# A minibinder against a Streptosporangiales family I36 peptidase inhibitor

The binder covers a surface made mostly of loops on a family I36 peptidase inhibitor from Streptosporangiales. Histidine, tyrosine and tryptophan rings lie there alongside asparagines, small nonpolar side chains and exposed backbone.

Target sequence, possibly one domain of the protein: MRIGRLAAYATASLIAGASVFWAAPAQAAWESCPSGYGCFYRLHYGNNSSGHFQFAGDNGNWNVYGVTGEDSSAYDNGTSSLYLNIYDYNGHAKYCMTRTHKLGWVGNMGGSNFWSTSRNTTCNVDGL

Starting binder sequence: SSEELLLALNEAIDIIKEGVKDSKISYEEALERIDEIPLPPEFKEKFKEALELLYNAGNKSDKKKEAHEILESLIEYAEKQQ

A model of the two together, with the target as the first chain:
Amino acid sequence: MRIGRLAAYATASLIAGASVFWAAPAQAAWESCPSGYGCFYRLHYGNNSSGHFQFAGDNGNWNVYGVTGEDSSAYDNGTSSLYLNIYDYNGHAKYCMTRTHKLGWVGNMGGSNFWSTSRNTTCNVDGL
Amino acid sequence: SSEELLLALNEAIDIIKEGVKDSKISYEEALERIDEIPLPPEFKEKFKEALELLYNAGNKSDKKKEAHEILESLIEYAEKQQ
Repeated sequence: MRIGRLAAYATASLIAGASVFWAAPAQAAWESCPSGYGCFYRLHYGNNSSGHFQFAGDNGNWNVYGVTGEDSSAYDNGTSSLYLNIYDYNGHAKYCMTRTHKLGWVGNMGGSNFWSTSRNTTCNVDGL
Repeated sequence: SSEELLLALNEAIDIIKEGVKDSKISYEEALERIDEIPLPPEFKEKFKEALELLYNAGNKSDKKKEAHEILESLIEYAEKQQ
């Protein structure tokens, strides 16, 4: 049912922020994450059956896009050396990714993301 | 359908996470719940292999990595059957 909230309203991705509307063919697993983006999947291990949302920039409040807590897996396909830091809806550090990092399960607690030269916590290497 | 398969695979992974990462259920409870999901037997066997690796891993990163590769490969395989 949470899938229908995002998938029902939008099928596109936007570069500068979150995008929830585009009508593109589904891409398998992590391959659906474009270069330059951090991608957040509603299902584990990049399973794109329930879609994903993606950001190229900082987003201080995922509630604006209705995607708070919709992150079951994540992929930093960014092109820089910045960390991608994720905080929960209460502002507590939850996880961190470096470039190429794939996290197979991240706990559905994300509420904001920031690209930074400093990590917000220990960055997991294997997604577990 | 393949969408139904991918959702069922995700449910099995949630059970594994609940047992291993969240420490909310026992190994035996996780096995029972995985068996209840309508999955082909070969998928259930792979989930049990991954579950065993994770419950036996302790701090050993190589067993965790092996389990991660199993789980990711199941999702990739099921998505490519589309």

Initially, binder helix 1 lies against target L43, H44, Y45, N47 and W105, while helix 4 runs from target D126 and L128 across Y45 to A28, A29 and W30. Every structure and every effect on binding described here comes from computation, not measurement. Each variant is made from, and compared with, the incumbent, meaning the best design so far. Replacements are always in the binder.

## H68->L/E79->Q

H68->L/E79->Q is predicted to be strongly deleterious. In the incumbent, both helix 4 residues hydrogen-bond to target backbone, H68 at D126 and E79 at A29 and N48. A leucine side chain cannot form such bonds, and glutamine lacks glutamate's charge. Either could matter, but the variant cannot be placed reliably on the target.

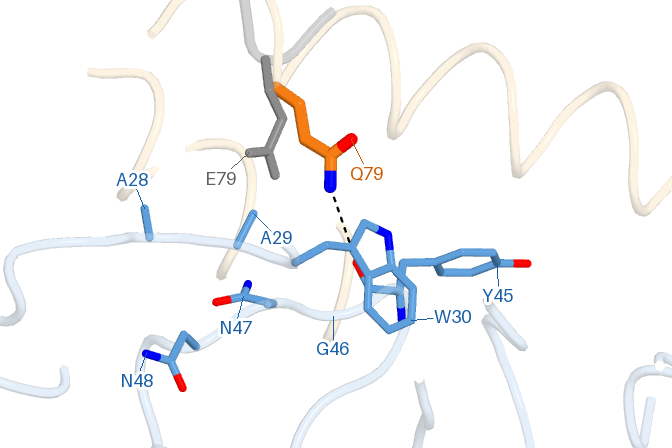
E79->Q near target A28, A29 and N48, with the old side chain in gray, the new one in orange and target residues in blue. Each close-up shows one of several predicted models, with close polar atoms joined by dashes; only those that persist from model to model count as bonds in the text.

## N10->R/K64->R

With N10->R/K64->R, predicted binding is reduced. Binder N10, on helix 1, rests against target L43 and hydrogen-bonds to the H44 backbone, whereas binder K64 only grazes target L128. Arginine may be too long for position 10, although the variant's placement is uncertain and neither replacement is tested alone.

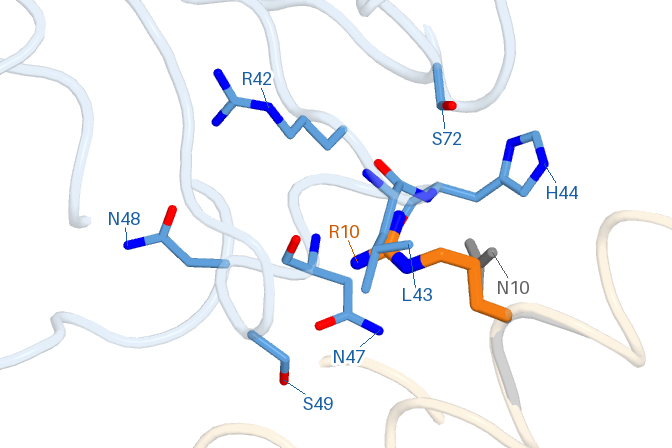
N10->R near target L43, H44 and N47, with the variant laid onto the earlier design's pose.

## N10->D

Predicted binding is improved by N10->D, and this variant becomes the incumbent. Aspartate keeps asparagine's contacts with target L43 and the H44 backbone, and adds a hydrogen bond to the H44 side chain. Binder D14 gives up its own bond to that histidine, while binder L54 gains contact with target L128. A carboxylate with asparagine's reach plausibly suits the histidine without disturbing the fit.

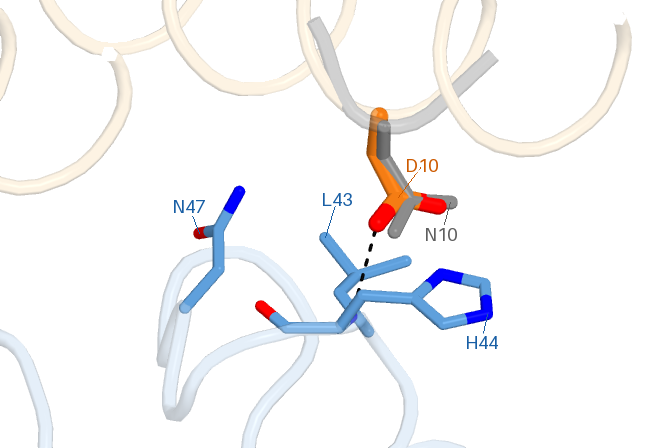
N10->D beside target L43, H44 and N47.

## L71->W

L71->W is predicted to be deleterious. The helix 4 leucine sits against target Y45. Tryptophan keeps that contact and reaches target W105, which binder H68 now also touches. These added contacts do not explain the decline, and they show that touching more of the target need not help.

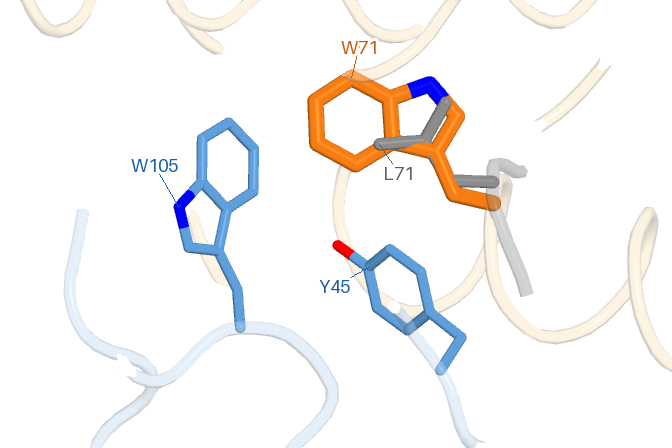
L71->W with target Y45 and W105.

## L6->I/I75->F/E79->K

Predicted binding is greatly reduced by L6->I/I75->F/E79->K. In the incumbent, binder L6 meets target N47, binder I75 lies on target Y45 and N47, and binder E79 hydrogen-bonds to the target A29 backbone. No dependable arrangement emerges for the variant. Lysine reverses the charge and cannot accept a hydrogen bond, which may contribute, but the replacements cannot be separated.

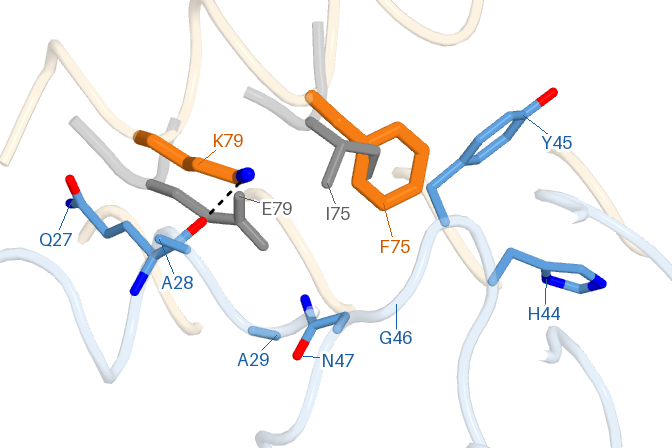
E79->K and I75->F near target A28, A29, Y45 and N47.

## L6->I/L71->M

The pair L6->I/L71->M is predicted to be highly deleterious. Binder position 6 loses its packing and backbone hydrogen bond with target N47 and touches S49 instead. Binder M71 reaches target W105 as well as Y45, but binder I75 comes away from that tyrosine. Disturbed packing along this target loop may be the cost, from either replacement or both.

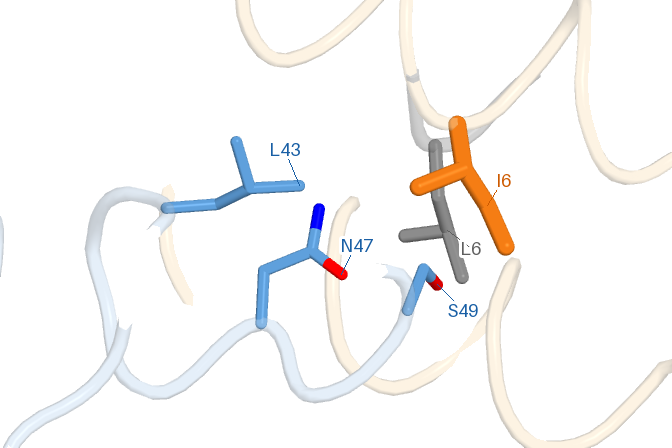
L6->I beside target L43, N47 and S49.

## D10->E/K21->W/L71->Y

With D10->E/K21->W/L71->Y, predicted binding is sharply reduced. The replacements alter the binder's hydrogen-bonding partners for target H44 and the G127 backbone, along with a leucine lying on target Y45. Each new side chain is larger, so crowding is possible, but the modelled complex is too uncertain to show new contacts.

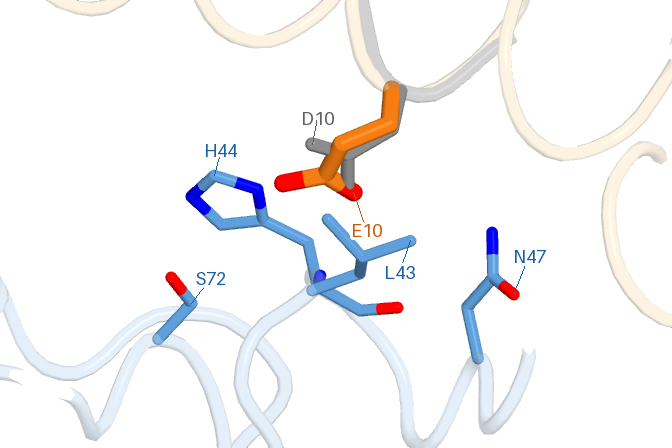
D10->E near target L43, H44 and N47, with the variant superimposed on the earlier design's pose.

## I13->T

I13->T is predicted to be strongly deleterious. From helix 1, isoleucine touches target H44, Y45 and W105, whereas threonine retains only Y45. Binder E72 and I75 also lose contact with that tyrosine, and binder K21 loses its bond to target G127. A smaller, polar side chain seems poorly suited to the space between these rings.

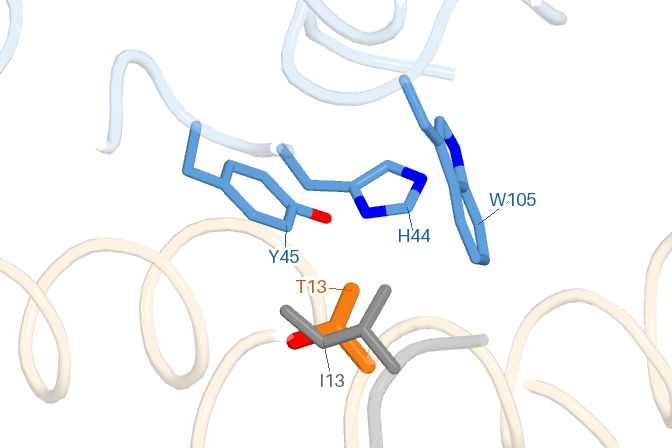
I13->T among target H44, Y45 and W105.

## L6->I/I13->V/L54->F

L6->I/I13->V/L54->F is predicted to be beneficial, and all three replacements are carried forward. Binder V13 keeps isoleucine's contacts with target H44, Y45 and W105, while binder I6 only skims the target. On helix 3, position 54 trades target L128 for W105.

The binder shifts, bringing its D10 against target H44 and its H68 against target W105 and G127, while its K21 loses the bond to G127. Better enclosure of target W105 may explain the gain, but no single replacement can be credited.

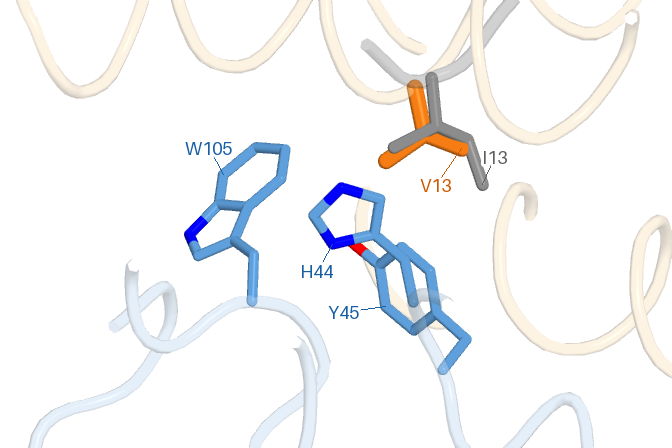
I13->V among target H44, Y45 and W105.

## H68->S/K80->D

Predicted binding is greatly reduced with H68->S/K80->D. In the incumbent, binder H68 hydrogen-bonds to target Y45 and lies against Y45, W105 and G127. Binder K80 touches target A28 and forms a salt bridge with E31. Serine probably leaves a gap, and aspartate could repel that glutamate, though there is no trustworthy placement of the variant to check either idea.

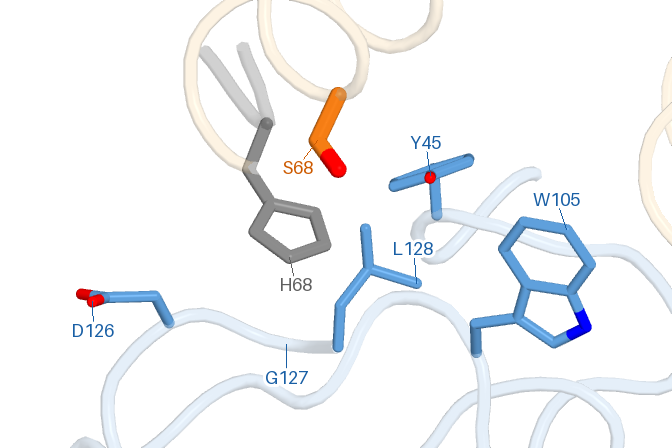
H68->S near target Y45, W105 and G127.

## F54->Y/E79->R

F54->Y/E79->R is predicted to be highly deleterious. Tyrosine keeps the contact with target W105 and adds L128. Arginine exchanges glutamate's hydrogen bonds to the target backbone at A29 and N48 for bonds at A26 and Q27, and binder K80 loses its salt bridge. Disruption at this end of helix 4 is a plausible cause, although the tyrosine may contribute.

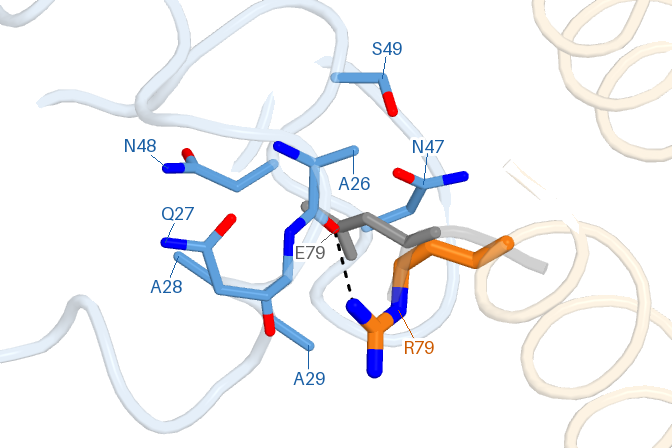
E79->R near target A26, Q27, A29 and N48.

## I75->F

With I75->F, predicted binding is reduced. Phenylalanine keeps isoleucine's contacts with target Y45 and N47 and adds H44. The binder shifts and gains hydrogen bonds to target N108 and L128, but its H68 no longer nestles against target Y45 and G127. The larger ring may push helix 4 out of a better fit.

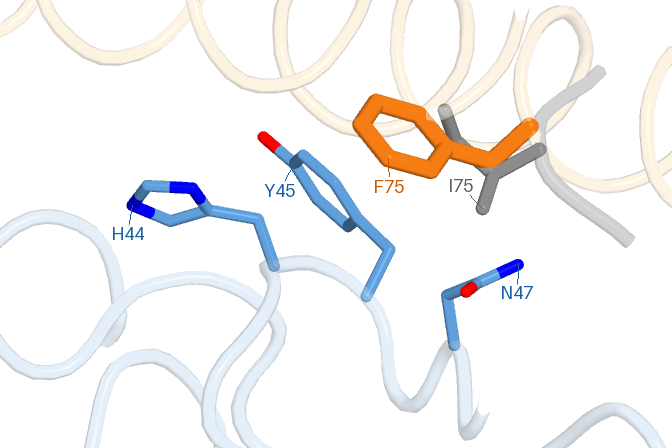
I75->F beside target H44, Y45 and N47.

## D10->E

On its own, D10->E is predicted to be strongly deleterious. Aspartate lies against target L43 and H44 and bonds to the H44 backbone. Glutamate instead bonds to the side chains of target H44 and W105, with the binder in a different pose. Since the charge is the same, the extra length is the likely problem.

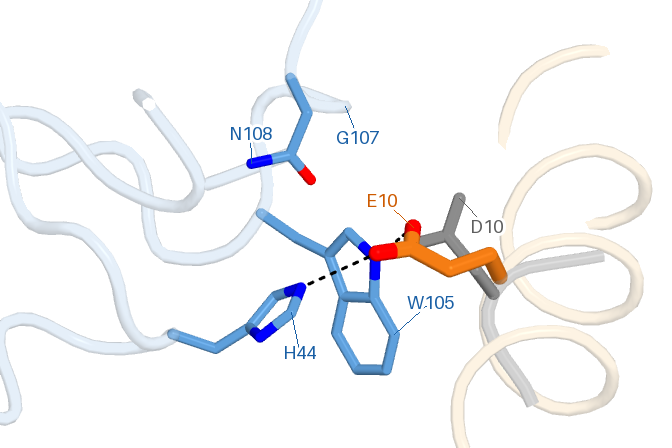
D10->E near target H44 and W105, with the old binder laid onto the new pose.

## I75->W

Predicted binding is sharply reduced by I75->W. Tryptophan keeps target Y45 and gains H44 but loses N47. As with phenylalanine, the binder moves and its H68 loses packing against target Y45 and G127. Together, the two variants suggest that this site tolerates bulky rings poorly.

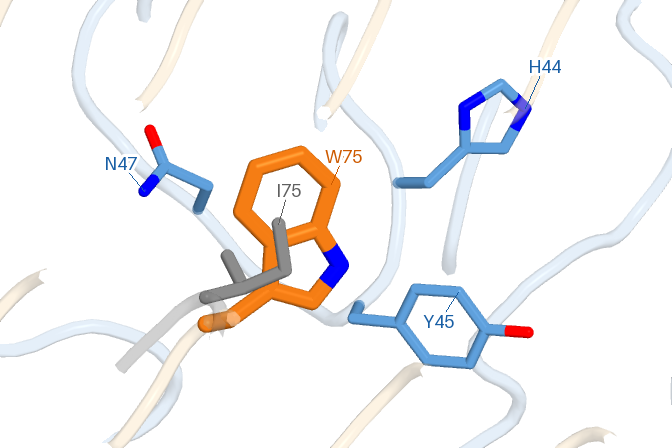
I75->W beside target H44, Y45 and N47.

## L71->V

L71->V leaves predicted binding greatly reduced. Valine still touches target Y45, but binder H68 loses target G127 and binder K80 loses target A28. These modest changes hardly explain so large an effect. Because tryptophan also fares worse here, leucine's particular reach and shape may matter.

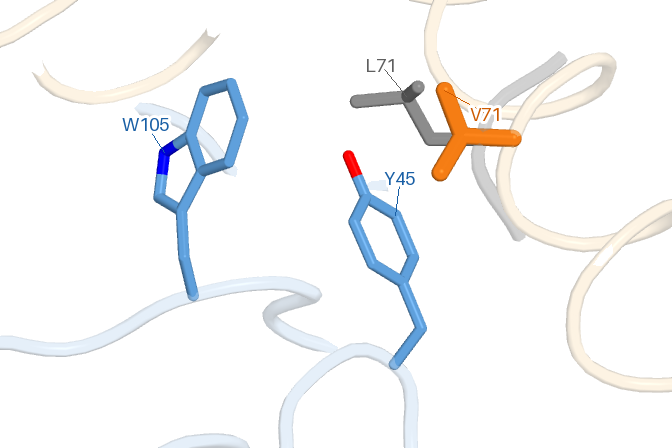
L71->V with target Y45 and W105.

## V13->T

V13->T is predicted to be highly deleterious. Threonine retains valine's contacts with target H44, Y45 and W105, although binder H68 loses target G127. The two side chains are nearly the same shape, so the likely cost is burying a hydroxyl among the rings. The earlier threonine variant fits that reading.

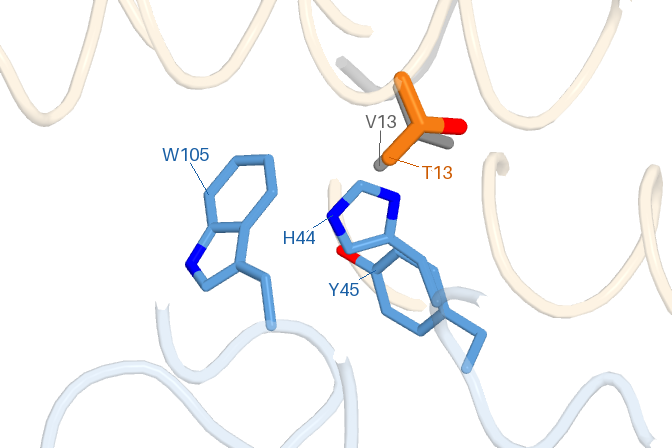
V13->T among target H44, Y45 and W105.

## E69->K/E76->I

With E69->K/E76->I, predicted binding is improved, and the incumbent takes on both helix 4 replacements. Binder E76 touches target A29 but lies close to the negatively charged target E31. Isoleucine keeps the contact and removes the like-charge pairing. Binder position 69 makes no lasting target contact before or after. Relief of repulsion is a reasonable explanation, though an indirect contribution from the lysine cannot be excluded.

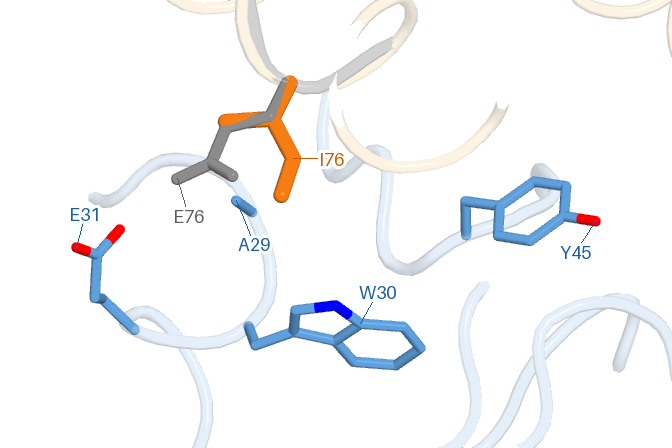
E76->I near target A29, W30 and E31.

## K17->L

K17->L is predicted to be strongly deleterious. On helix 1, leucine keeps lysine's contact with target W105 and adds L128. However, binder I16 and F54 both lose target W105, and binder E72 loses target L128. Lysine's long, flexible chain may lie along the tryptophan in a way that leaves room for its neighbours, where branched leucine does not.

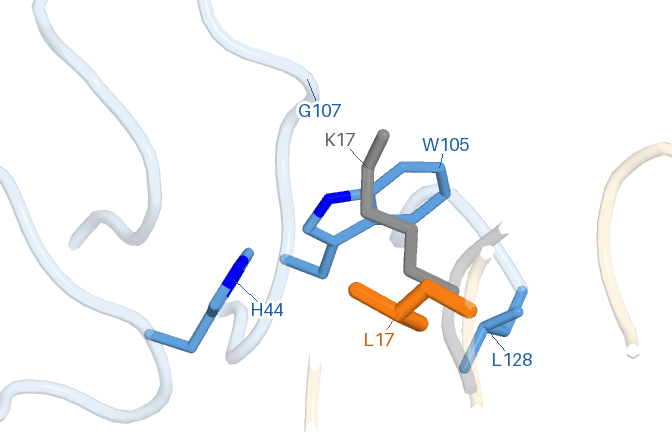
K17->L near target W105 and L128.

## The final design: L6->I/N10->D/I13->V/L54->F/E69->K/E76->I

The best design overall is the incumbent established by E69->K/E76->I. Its predicted binding is greatly improved over the start, and its interface is modelled with confidence.

Final binder sequence: SSEELILALDEAVDIIKEGVKDSKISYEEALERIDEIPLPPEFKEKFKEALELFYNAGNKSDKKKEAHKILESLIIYAEKQQ

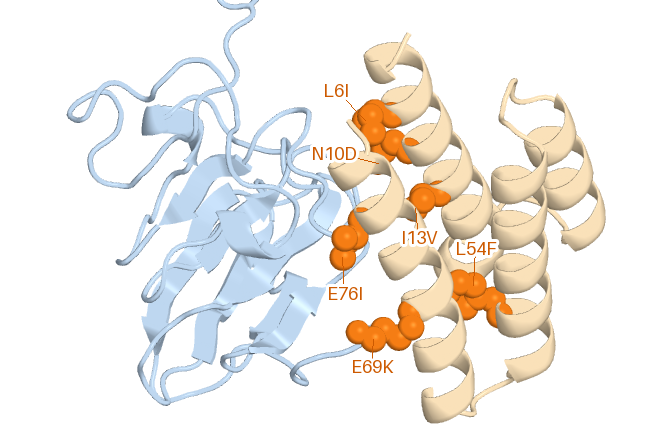
The whole final complex, with the target in pale blue, the binder in pale orange and side chains that differ from the start as orange spheres.

## What this target wants from a binder

The predictions favor a close, largely nonpolar fit around target H44, Y45 and W105. Binder position 13 touches all three and suits valine or isoleucine. Leucine at binder position 71 and isoleucine at 75 cover target Y45, while binder I16, K17, K21 and F54 surround target W105. Binder H68 spans both of those rings and hydrogen-bonds to the tyrosine.

Around this core, the favored polar groups have the appropriate reach and charge. Binder D10 bonds to target H44, binder E79 to the target backbone at A29 and N48, and binder K80 pairs with target E31 while nearby binder position 76 is uncharged. The evidence for binder positions 54, 68, 76, 79 and 80 is less direct, because they change only in combination with others.

The predictions argue against threonine at binder position 13, glutamate at 10, leucine at 17, valine or tryptophan at 71, aromatic rings at 75, and probably negative charge near target E31. Above all, they favor side chains that preserve their neighbours' fit over those that simply reach more of the target.